# A nanobody against a Eubacteriales transcriptional repressor

An isoleucine on a helix near the N-terminus lay at the centre of the binding site on this target, a transcriptional repressor from Eubacteriales. Around it were a phenylalanine, a methionine and several polar loops.

Target sequence: MDSGSGFREILRHAGLKYTKQRASILKVLTESEQPVSAEQIFLELQRNGTNANLSTVYRILESLAAKGIVLKTSIGSDTKALFEMNSSVHKHRMICINCRDMTSVEGCPLEEYEKMLKDRTGFDVTGHKLEIYGYCEKCKKQNK

Starting nanobody: EVQLVESGGGLVQAGGSLRLSCVASGIIIRRRLLAWYRQPPGNERDWVATILMAIKVYADSVKGRFTVSRDNAKNTLYLQMNSLEPEDTATYYCWDHRTDIWGQGTLVTVSS

Co-folded model of the target and the binder:
């Protein structure tokens, strides 16, 4: 009564049929602390024994993104798409310039600033983009 | 060891409200697929609501009346039940998809 129904209900609500491939992709995304590429998801599916080729992974990710279950994004000027589960938490990323590991920062440091801009200018702020670059703790030790 | 412990059930009159809690231990719920189920007397366990990060989905019978949420700091899943009806009478269970572990349940009785 049972375990498959968790992802089944999410997919059904979005108008998507349940498949092991879709559930496995969602499982990989829920277990990742940072956005991942379709290639990374593909490799994880291979390790877990779920049979899907890379083009199938892309197609599923695009459909999940179109339904709002997954967020498709790119970091910096890179054209490579990254994917993550849709979260209600407004997050910004700290990106290590050496190893490219990403750490999420909860909360928005621009919230008060955007409120001040709205009050001062009347501009209706609907969003912003903020990425922070530096060295992670591991790479900071190796760098010096 | 994983444990889910429900609480907050009780007797409430139709039209009333009740908030159920499910406290988790042995897992961190922040990124987990979690769900509420209910078992009406003499019937099978029915799905009520599922939460996965920002995604919340509900059974048709509870849409607009029930809200699932979680508090990551307290490692607790909630079910806010409003506009309760006698047919909502059931034992309510929380469930963790990854471990397939159920709580012991909390009884909700809605009187007419």
């Amino acid at each position: 009564m049972d375990s498959g129904s968790g992802f089944r209900e999410i997919l059904r609500h979005a108008g998507l049929k349940y498949t092991k491939q879709r559930a496995s992709i969602l499982k990989v995304l829920t277990e990742s602390e940072q956005p991942v590429s379709a290639e990374q998801i593909f490799l994880e599916l291979q390790r877990n024994g779920t049979n899907a080729n890379l083009s199938t992974v892309y197609r599923i990710l695009e459909s999940l993104a179109a339904k709002g279950i997954v967020l498709k994004t790119s970091i910096g000027s890179d054209t490579k798409a990254l994917f993550e589960m849709n979260s209600s938490v407004h997050k910004h990323r700290m990106i290590c310039i050496n190893c490219r590991d990403m750490t999420s920062v909860e909360g928005c440091p621009l919230e008060e600033y955007e409120k001040m801009l709205k009050d001062r200018t009347g501009f209706d702020v609907t969003g912003h983009k903020l990425e922070i670059y530096g060295y992670c703790e591991k790479c900071k030790k190796q760098n010096k | 060891e994983v444990q889910l412990v429900e609480s907050g059930g009780g007797l409430v009159q139709a039209g009333g409200s009740l908030r159920l809690s499910c406290v988790a231990s042995g897992i961190i719920i922040r990124r987990r697929l979690l769900a509420w189920y209910r078992q009406p007397p003499g019937n099978e366990r029915d799905w009520v609501a599922t939460i996965l990060m920002a995604i919340k989905v509900y059974a048709d019978s509870v849409k607009g009346r029930f809200t699932v949420s979680r508090d990551n700091a307290k490692n607790t899943l909630y079910l806010q039940m409003n506009s309760l009806e006698p047919e909502d009478t059931a034992t309510y269970y929380c469930w963790d998809h990854r471990t397939d572990i159920w709580g012991q349940g909390t009884l909700v009785t809605v009187s007419s």

All structures and binding effects here, however plausible, were computed rather than measured. Residues are numbered sequentially along each chain, not by an antibody scheme. Each step edited the binder and was compared with the reference, the best design up to that point.

## Step 1: Arg31Leu and His97Phe

For Arg31Leu with His97Phe, the predicted verdict was greatly reduced binding. In CDR1, Arg31 had hydrogen-bonded to the backbone of target Leu29, Thr30 and Ser32. In CDR3, His97 had bonded to the backbone of target Ser3 and touched Phe7. Neither new side chain can form such bonds, which may explain why the variant could not be placed reliably. The starting design remained the reference.

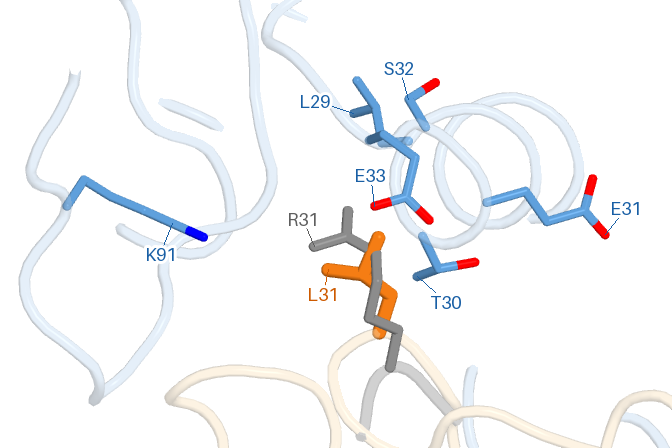
Arg31Leu beside target Leu29, Thr30, Ser32 and Glu33, with the old side chain gray, the new one orange and target residues blue. Throughout, dashed lines are the polar contacts of just the one model drawn; the text counts only contacts that most of the models share.

## Step 2: Met53Ser and Ala54Gln

Predicted engagement of the target waned sharply with Met53Ser and Ala54Gln. In CDR2, Met53 had rested on target Met85, while Ala54 lay along the Asn86–Ser88 loop, making a backbone hydrogen bond with Asn86. No dependable pose emerged. Lost nonpolar contact, crowding of the loop, or both could have been responsible, and the pair was dropped.

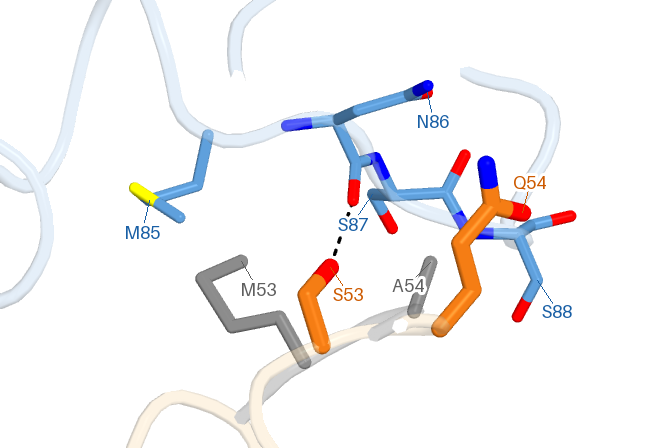
Met53Ser and Ala54Gln near target Met85, Asn86, Ser87 and Ser88.

## Step 3: Val57Ile and Arg98Gly

When Val57Ile and Arg98Gly were introduced, the modelled complex was weaker. Ile57 in CDR2 met target Glu9, Ile10 and His13, just as valine had. Arg98 in CDR3 had only grazed target Glu31, and glycine made no lasting contact. These small differences did not explain the decline, and neither edit was kept.

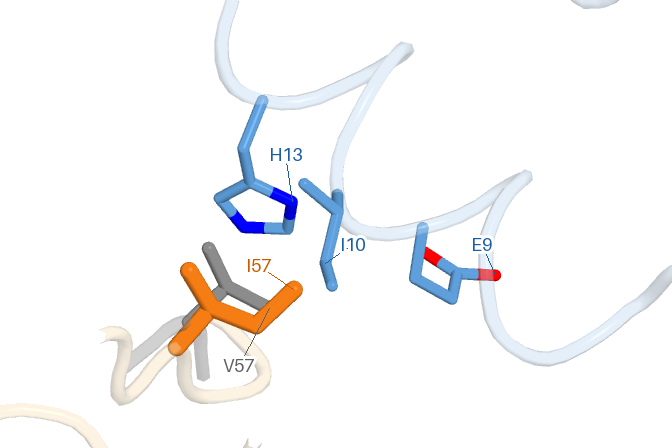
Val57Ile against target Glu9, Ile10 and His13.

## Step 4: Ala54Tyr

Ala54Tyr yielded a binder predicted to grip less firmly than the reference. Alanine's close approach to target Asn86 gave way to an uncertain placement. Tyrosine can make the same backbone bond, so bulk was the likelier problem, as it may have been for glutamine. Alanine stayed.

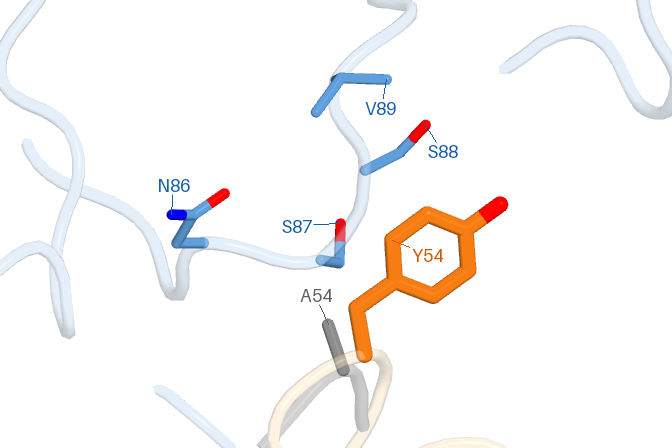
Ala54Tyr beside target Asn86, Ser87, Ser88 and Val89.

## Step 5: Trp95His

Following Trp95His, computed binding was severely impaired. The CDR3 tryptophan had covered target Gly6, where the absence of a side chain lets a flat ring approach the helix backbone. The smaller, more polar histidine probably covered it less well, and no trustworthy complex was found. Tryptophan was retained.

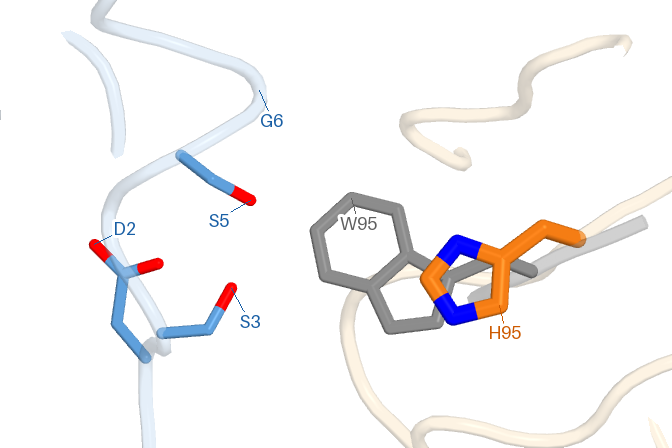
Trp95His near target Asp2, Ser3, Ser5 and Gly6.

## Step 6: Ile55Phe and Val57Met

There was reason to expect much weaker binding from Ile55Phe with Val57Met. In CDR2, Ile55 had touched target Ile10 and Ile69, and Val57 had sat against Glu9, Ile10 and His13. The variant's position was unresolved. Larger side chains may have crowded the helix, though neither edit could be blamed individually. Both were discarded.

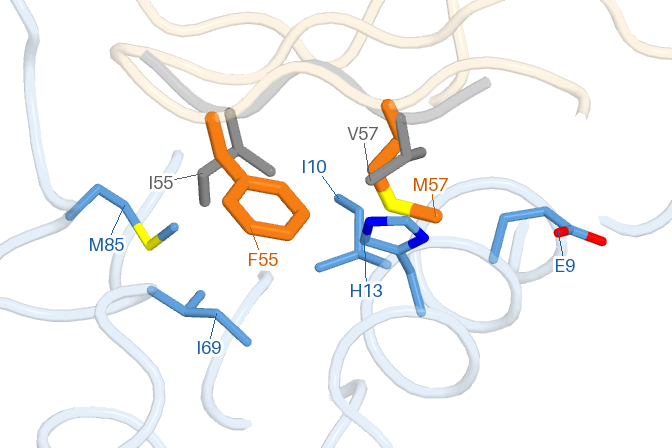
Ile55Phe and Val57Met around target Glu9, Ile10, His13 and Ile69.

## Step 7: Leu33Ile

The prediction for Leu33Ile was a large drop in binding. Leu33 in CDR1 had fitted against target Gly6, Phe7 and Ile10, whereas the isoleucine variant had no reliable pose. These isomers differ in where they branch, suggesting that shape mattered beyond hydrophobicity. Leucine stayed.

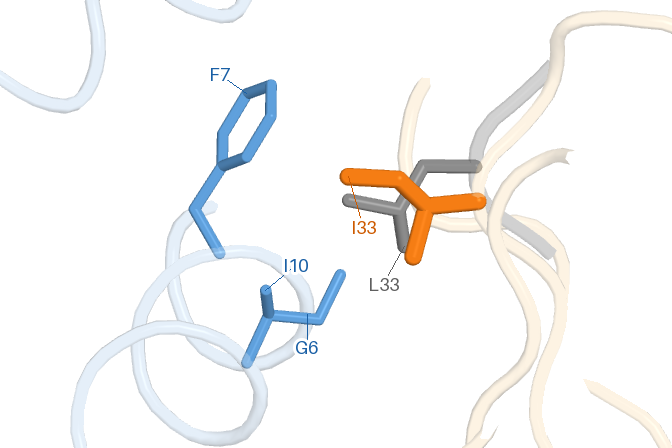
Leu33Ile facing target Gly6, Phe7 and Ile10.

## Step 8: Leu52Glu

With Leu52Glu, modelled engagement fell steeply. Leu52 in CDR2 had nestled among target Phe7, Ile10, Thr30 and Met85. A carboxylate in this largely nonpolar patch would shed water without gaining a compensating charge, a likely reason that no convincing pose appeared. The edit was set aside.

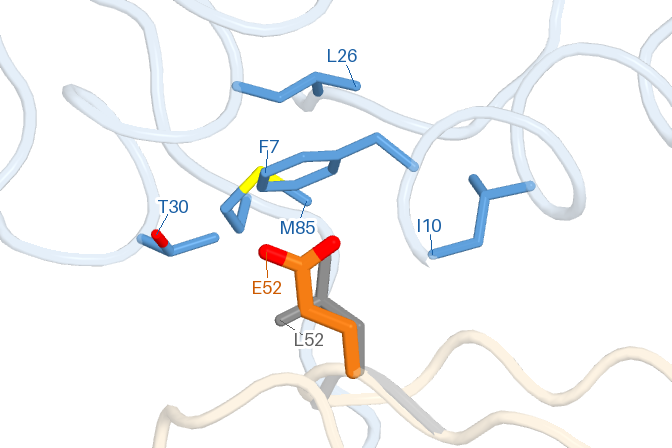
Leu52Glu laid onto the earlier design's pose, near target Phe7, Ile10, Thr30 and Met85.

## Step 9: Leu52Val and Lys56Ile

Once Leu52Val and Lys56Ile were introduced, the predicted complex was tighter. Val52 kept target Ile10 and Met85 but lost Phe7 and Thr30, and binder Leu33 lost touch with Ile10. Neither lysine nor isoleucine at CDR2 position 56 contacted the target steadily. The contacts did not account for the gain, and neither edit could claim it alone. This variant became the reference.

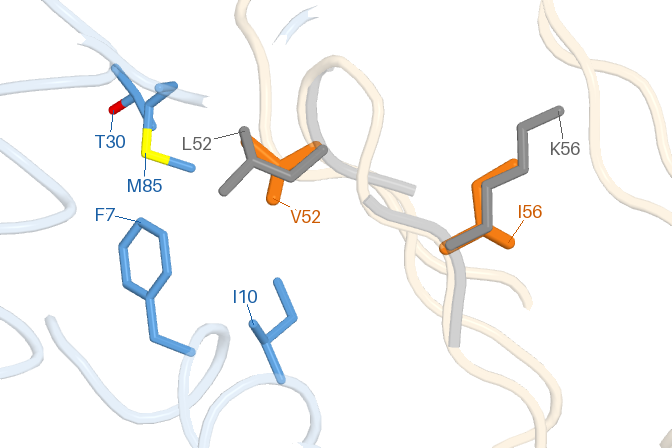
Leu52Val and Lys56Ile, with target Phe7, Ile10, Thr30 and Met85.

## Step 10: Ile55Thr and His97Asp

Ile55Thr with His97Asp gave a firmer predicted grip. Thr55 still touched target Ile10 but no longer Ile69. In the reference, His97 had bonded to the backbone of target Ser3 and Gly6 and leaned on Phe7; Asp97 instead bonded to the backbone of Gly4, Ser5 and Gly6. A carboxylate suits the free amide groups at the start of a helix, so capping plausibly contributed. Both edits were carried forward.

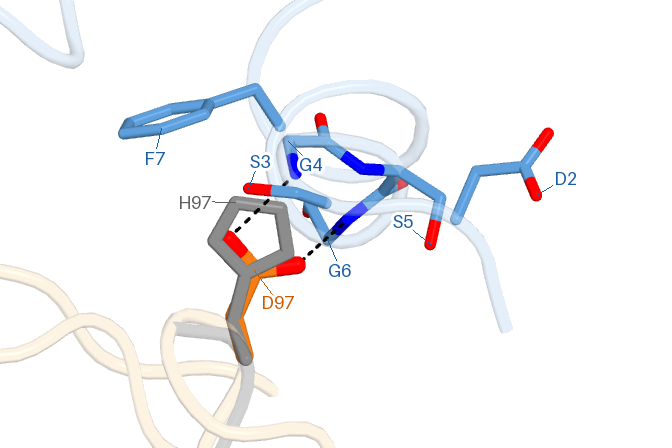
His97Asp beside the target stretch from Asp2 to Phe7.

## Step 11: Val57Leu and Asp97Trp

After Val57Leu and Asp97Trp, modelled binding deteriorated badly, and the binder could not be positioned with confidence. Tryptophan could not replace aspartate's bonds to the target's Gly4–Gly6 backbone, while leucine added bulk where valine had met Glu9, Ile10 and His13. Either could have hurt, and the reference stood.

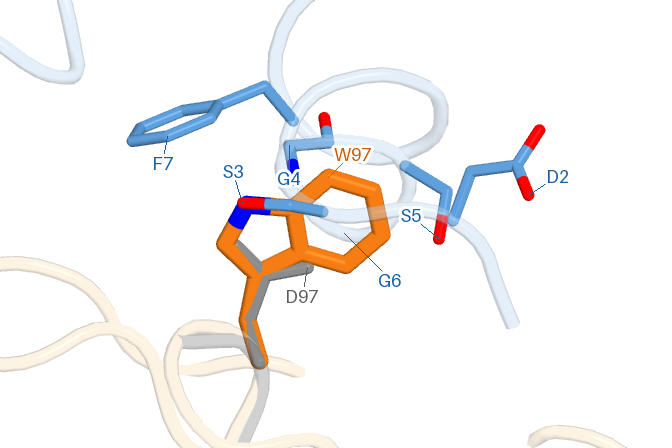
Asp97Trp laid onto the earlier design's pose, near target Gly4, Ser5 and Gly6.

## Step 12: Leu33Met

Leu33Met was expected to make binding far weaker. Leucine's contacts with target Gly6 and Phe7 gave way to an unsettled pose. Methionine is nonpolar but unbranched and flexible, so this result, like isoleucine's, suggested a need for leucine's particular shape. The edit was dropped.

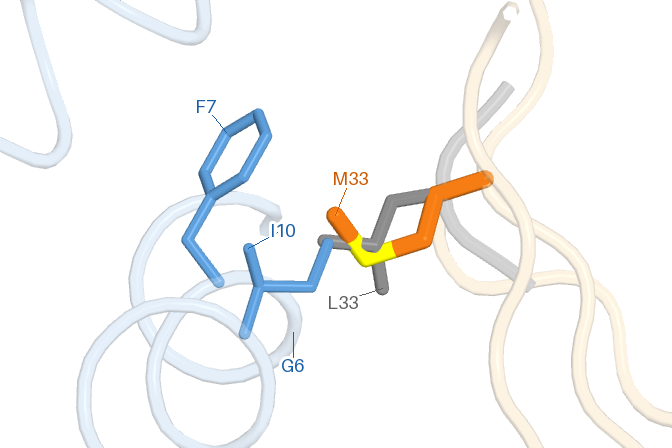
Leu33Met facing target Gly6, Phe7 and Ile10.

## Step 13: Arg32His

For Arg32His, the computed verdict was enhanced binding. Neither side chain at this CDR1 position made lasting contact with the target, so the contacts offered no explanation. An indirect effect on loop shape or charge was possible. The variant became the reference.

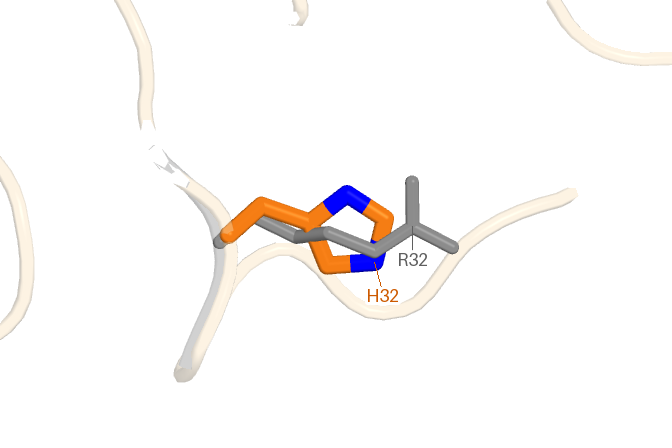
Arg32His, with no target residue close enough to be drawn.

## Step 14: Leu33Glu and Thr50Glu

Predicted engagement dropped heavily with Leu33Glu and Thr50Glu. Leu33 had lain against target Gly6 and Phe7, and Thr50 in CDR2 against Ile10. No credible pose was found, probably because the edits put negative charge against a nonpolar helix face, near target Glu9. Neither was kept.

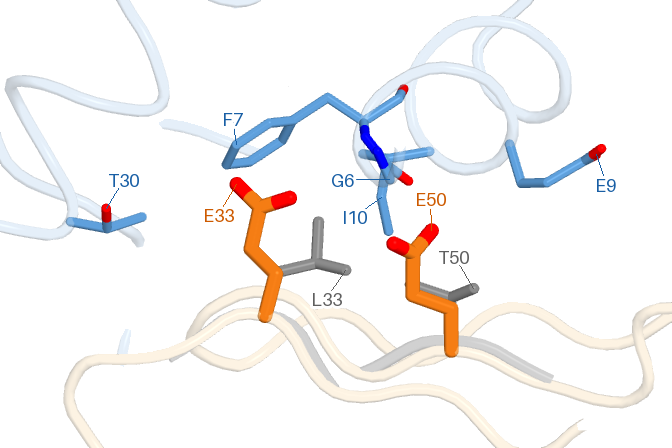
Leu33Glu and Thr50Glu laid onto the earlier design's pose, near target Gly6, Phe7, Glu9 and Ile10.

## Step 15: Arg31His and Val52Phe

With Arg31His and Val52Phe in place, the modelled complex was much weaker and its geometry uncertain. Histidine probably lacked arginine's reach to the backbone of target Leu29, Thr30 and Ser32. Phenylalanine may have overfilled the space among target Phe7, Ile10 and Met85, all of which Val52 touched in this reference. The effects could not be separated, and both edits were dropped.

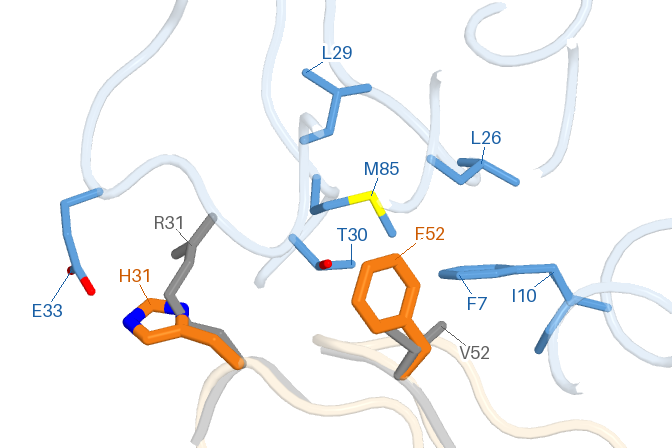
Arg31His and Val52Phe laid onto the earlier design's pose, near target Phe7, Ile10, Leu29, Thr30 and Met85.

## Step 16: Asp97His

Asp97His produced a binder predicted to hold the target less firmly. The bonds to the target's Gly4–Gly6 backbone were exchanged for a bond to the Ser3 backbone and contact with Phe7. Binder Tyr37 gained a hydrogen bond to target Ser5, and binder Trp95 gained contact with Ser3, but Trp95 and Asp100 both lost target Met1. This lone reversal isolated aspartate's advantage and supported the capping interpretation. Asp97 stayed.

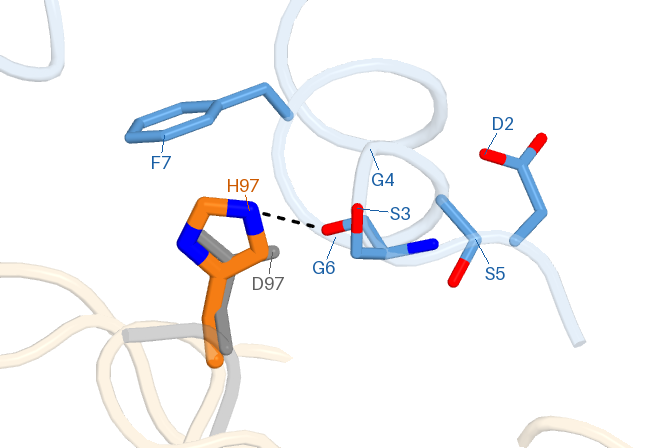
Asp97His beside target Ser3, Gly4, Ser5, Gly6 and Phe7.

## What this target wants from a binder

The best design came from step 13 and carried Arg32His, Leu52Val, Ile55Thr, Lys56Ile and His97Asp. Its predicted binding was far better than the starting nanobody's, and its interface was modelled with confidence.

Final nanobody: EVQLVESGGGLVQAGGSLRLSCVASGIIIRRHLLAWYRQPPGNERDWVATIVMATIVYADSVKGRFTVSRDNAKNTLYLQMNSLEPEDTATYYCWDDRTDIWGQGTLVTVSS

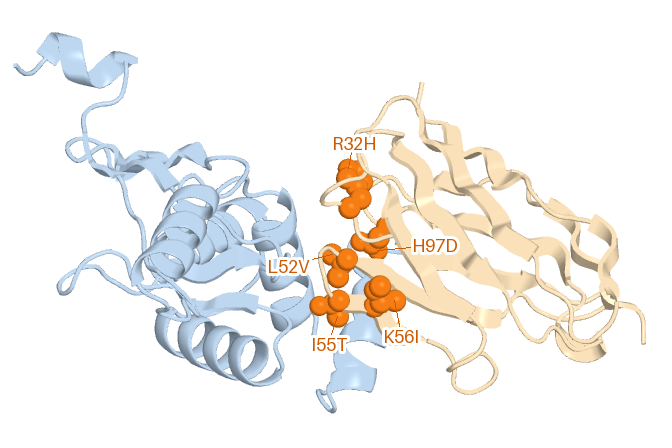
The final complex, with the target pale blue, the binder pale orange and side chains that differ from the start as orange spheres.

The predictions favored a closely fitted, uncharged surface over target Gly6, Phe7, Ile10 and Met85. On the binder, this meant leucine at 33, tryptophan at 95, and compact side chains at Thr50, Val52, Thr55 and Val57, with Met53 resting on Met85. The evidence for Thr50, Met53, Thr55 and Val57 came only from paired edits.

Polar anchors surrounded this core. Binder Asp97 capped the target helix, a small Ala54 bonded backbone to backbone with target Asn86, Arg31 reached the backbone around target Thr30, and the unedited Arg30 formed a salt bridge with target Glu33. His32 was also favored, without a direct contact.

The predictions argued against negative charge in the nonpolar core, reshaping Leu33, shrinking Trp95, enlarging Ala54 or giving up Asp97. Less certainly, they also warned against replacing Arg31 or adding bulk at binder positions 52, 55 and 57.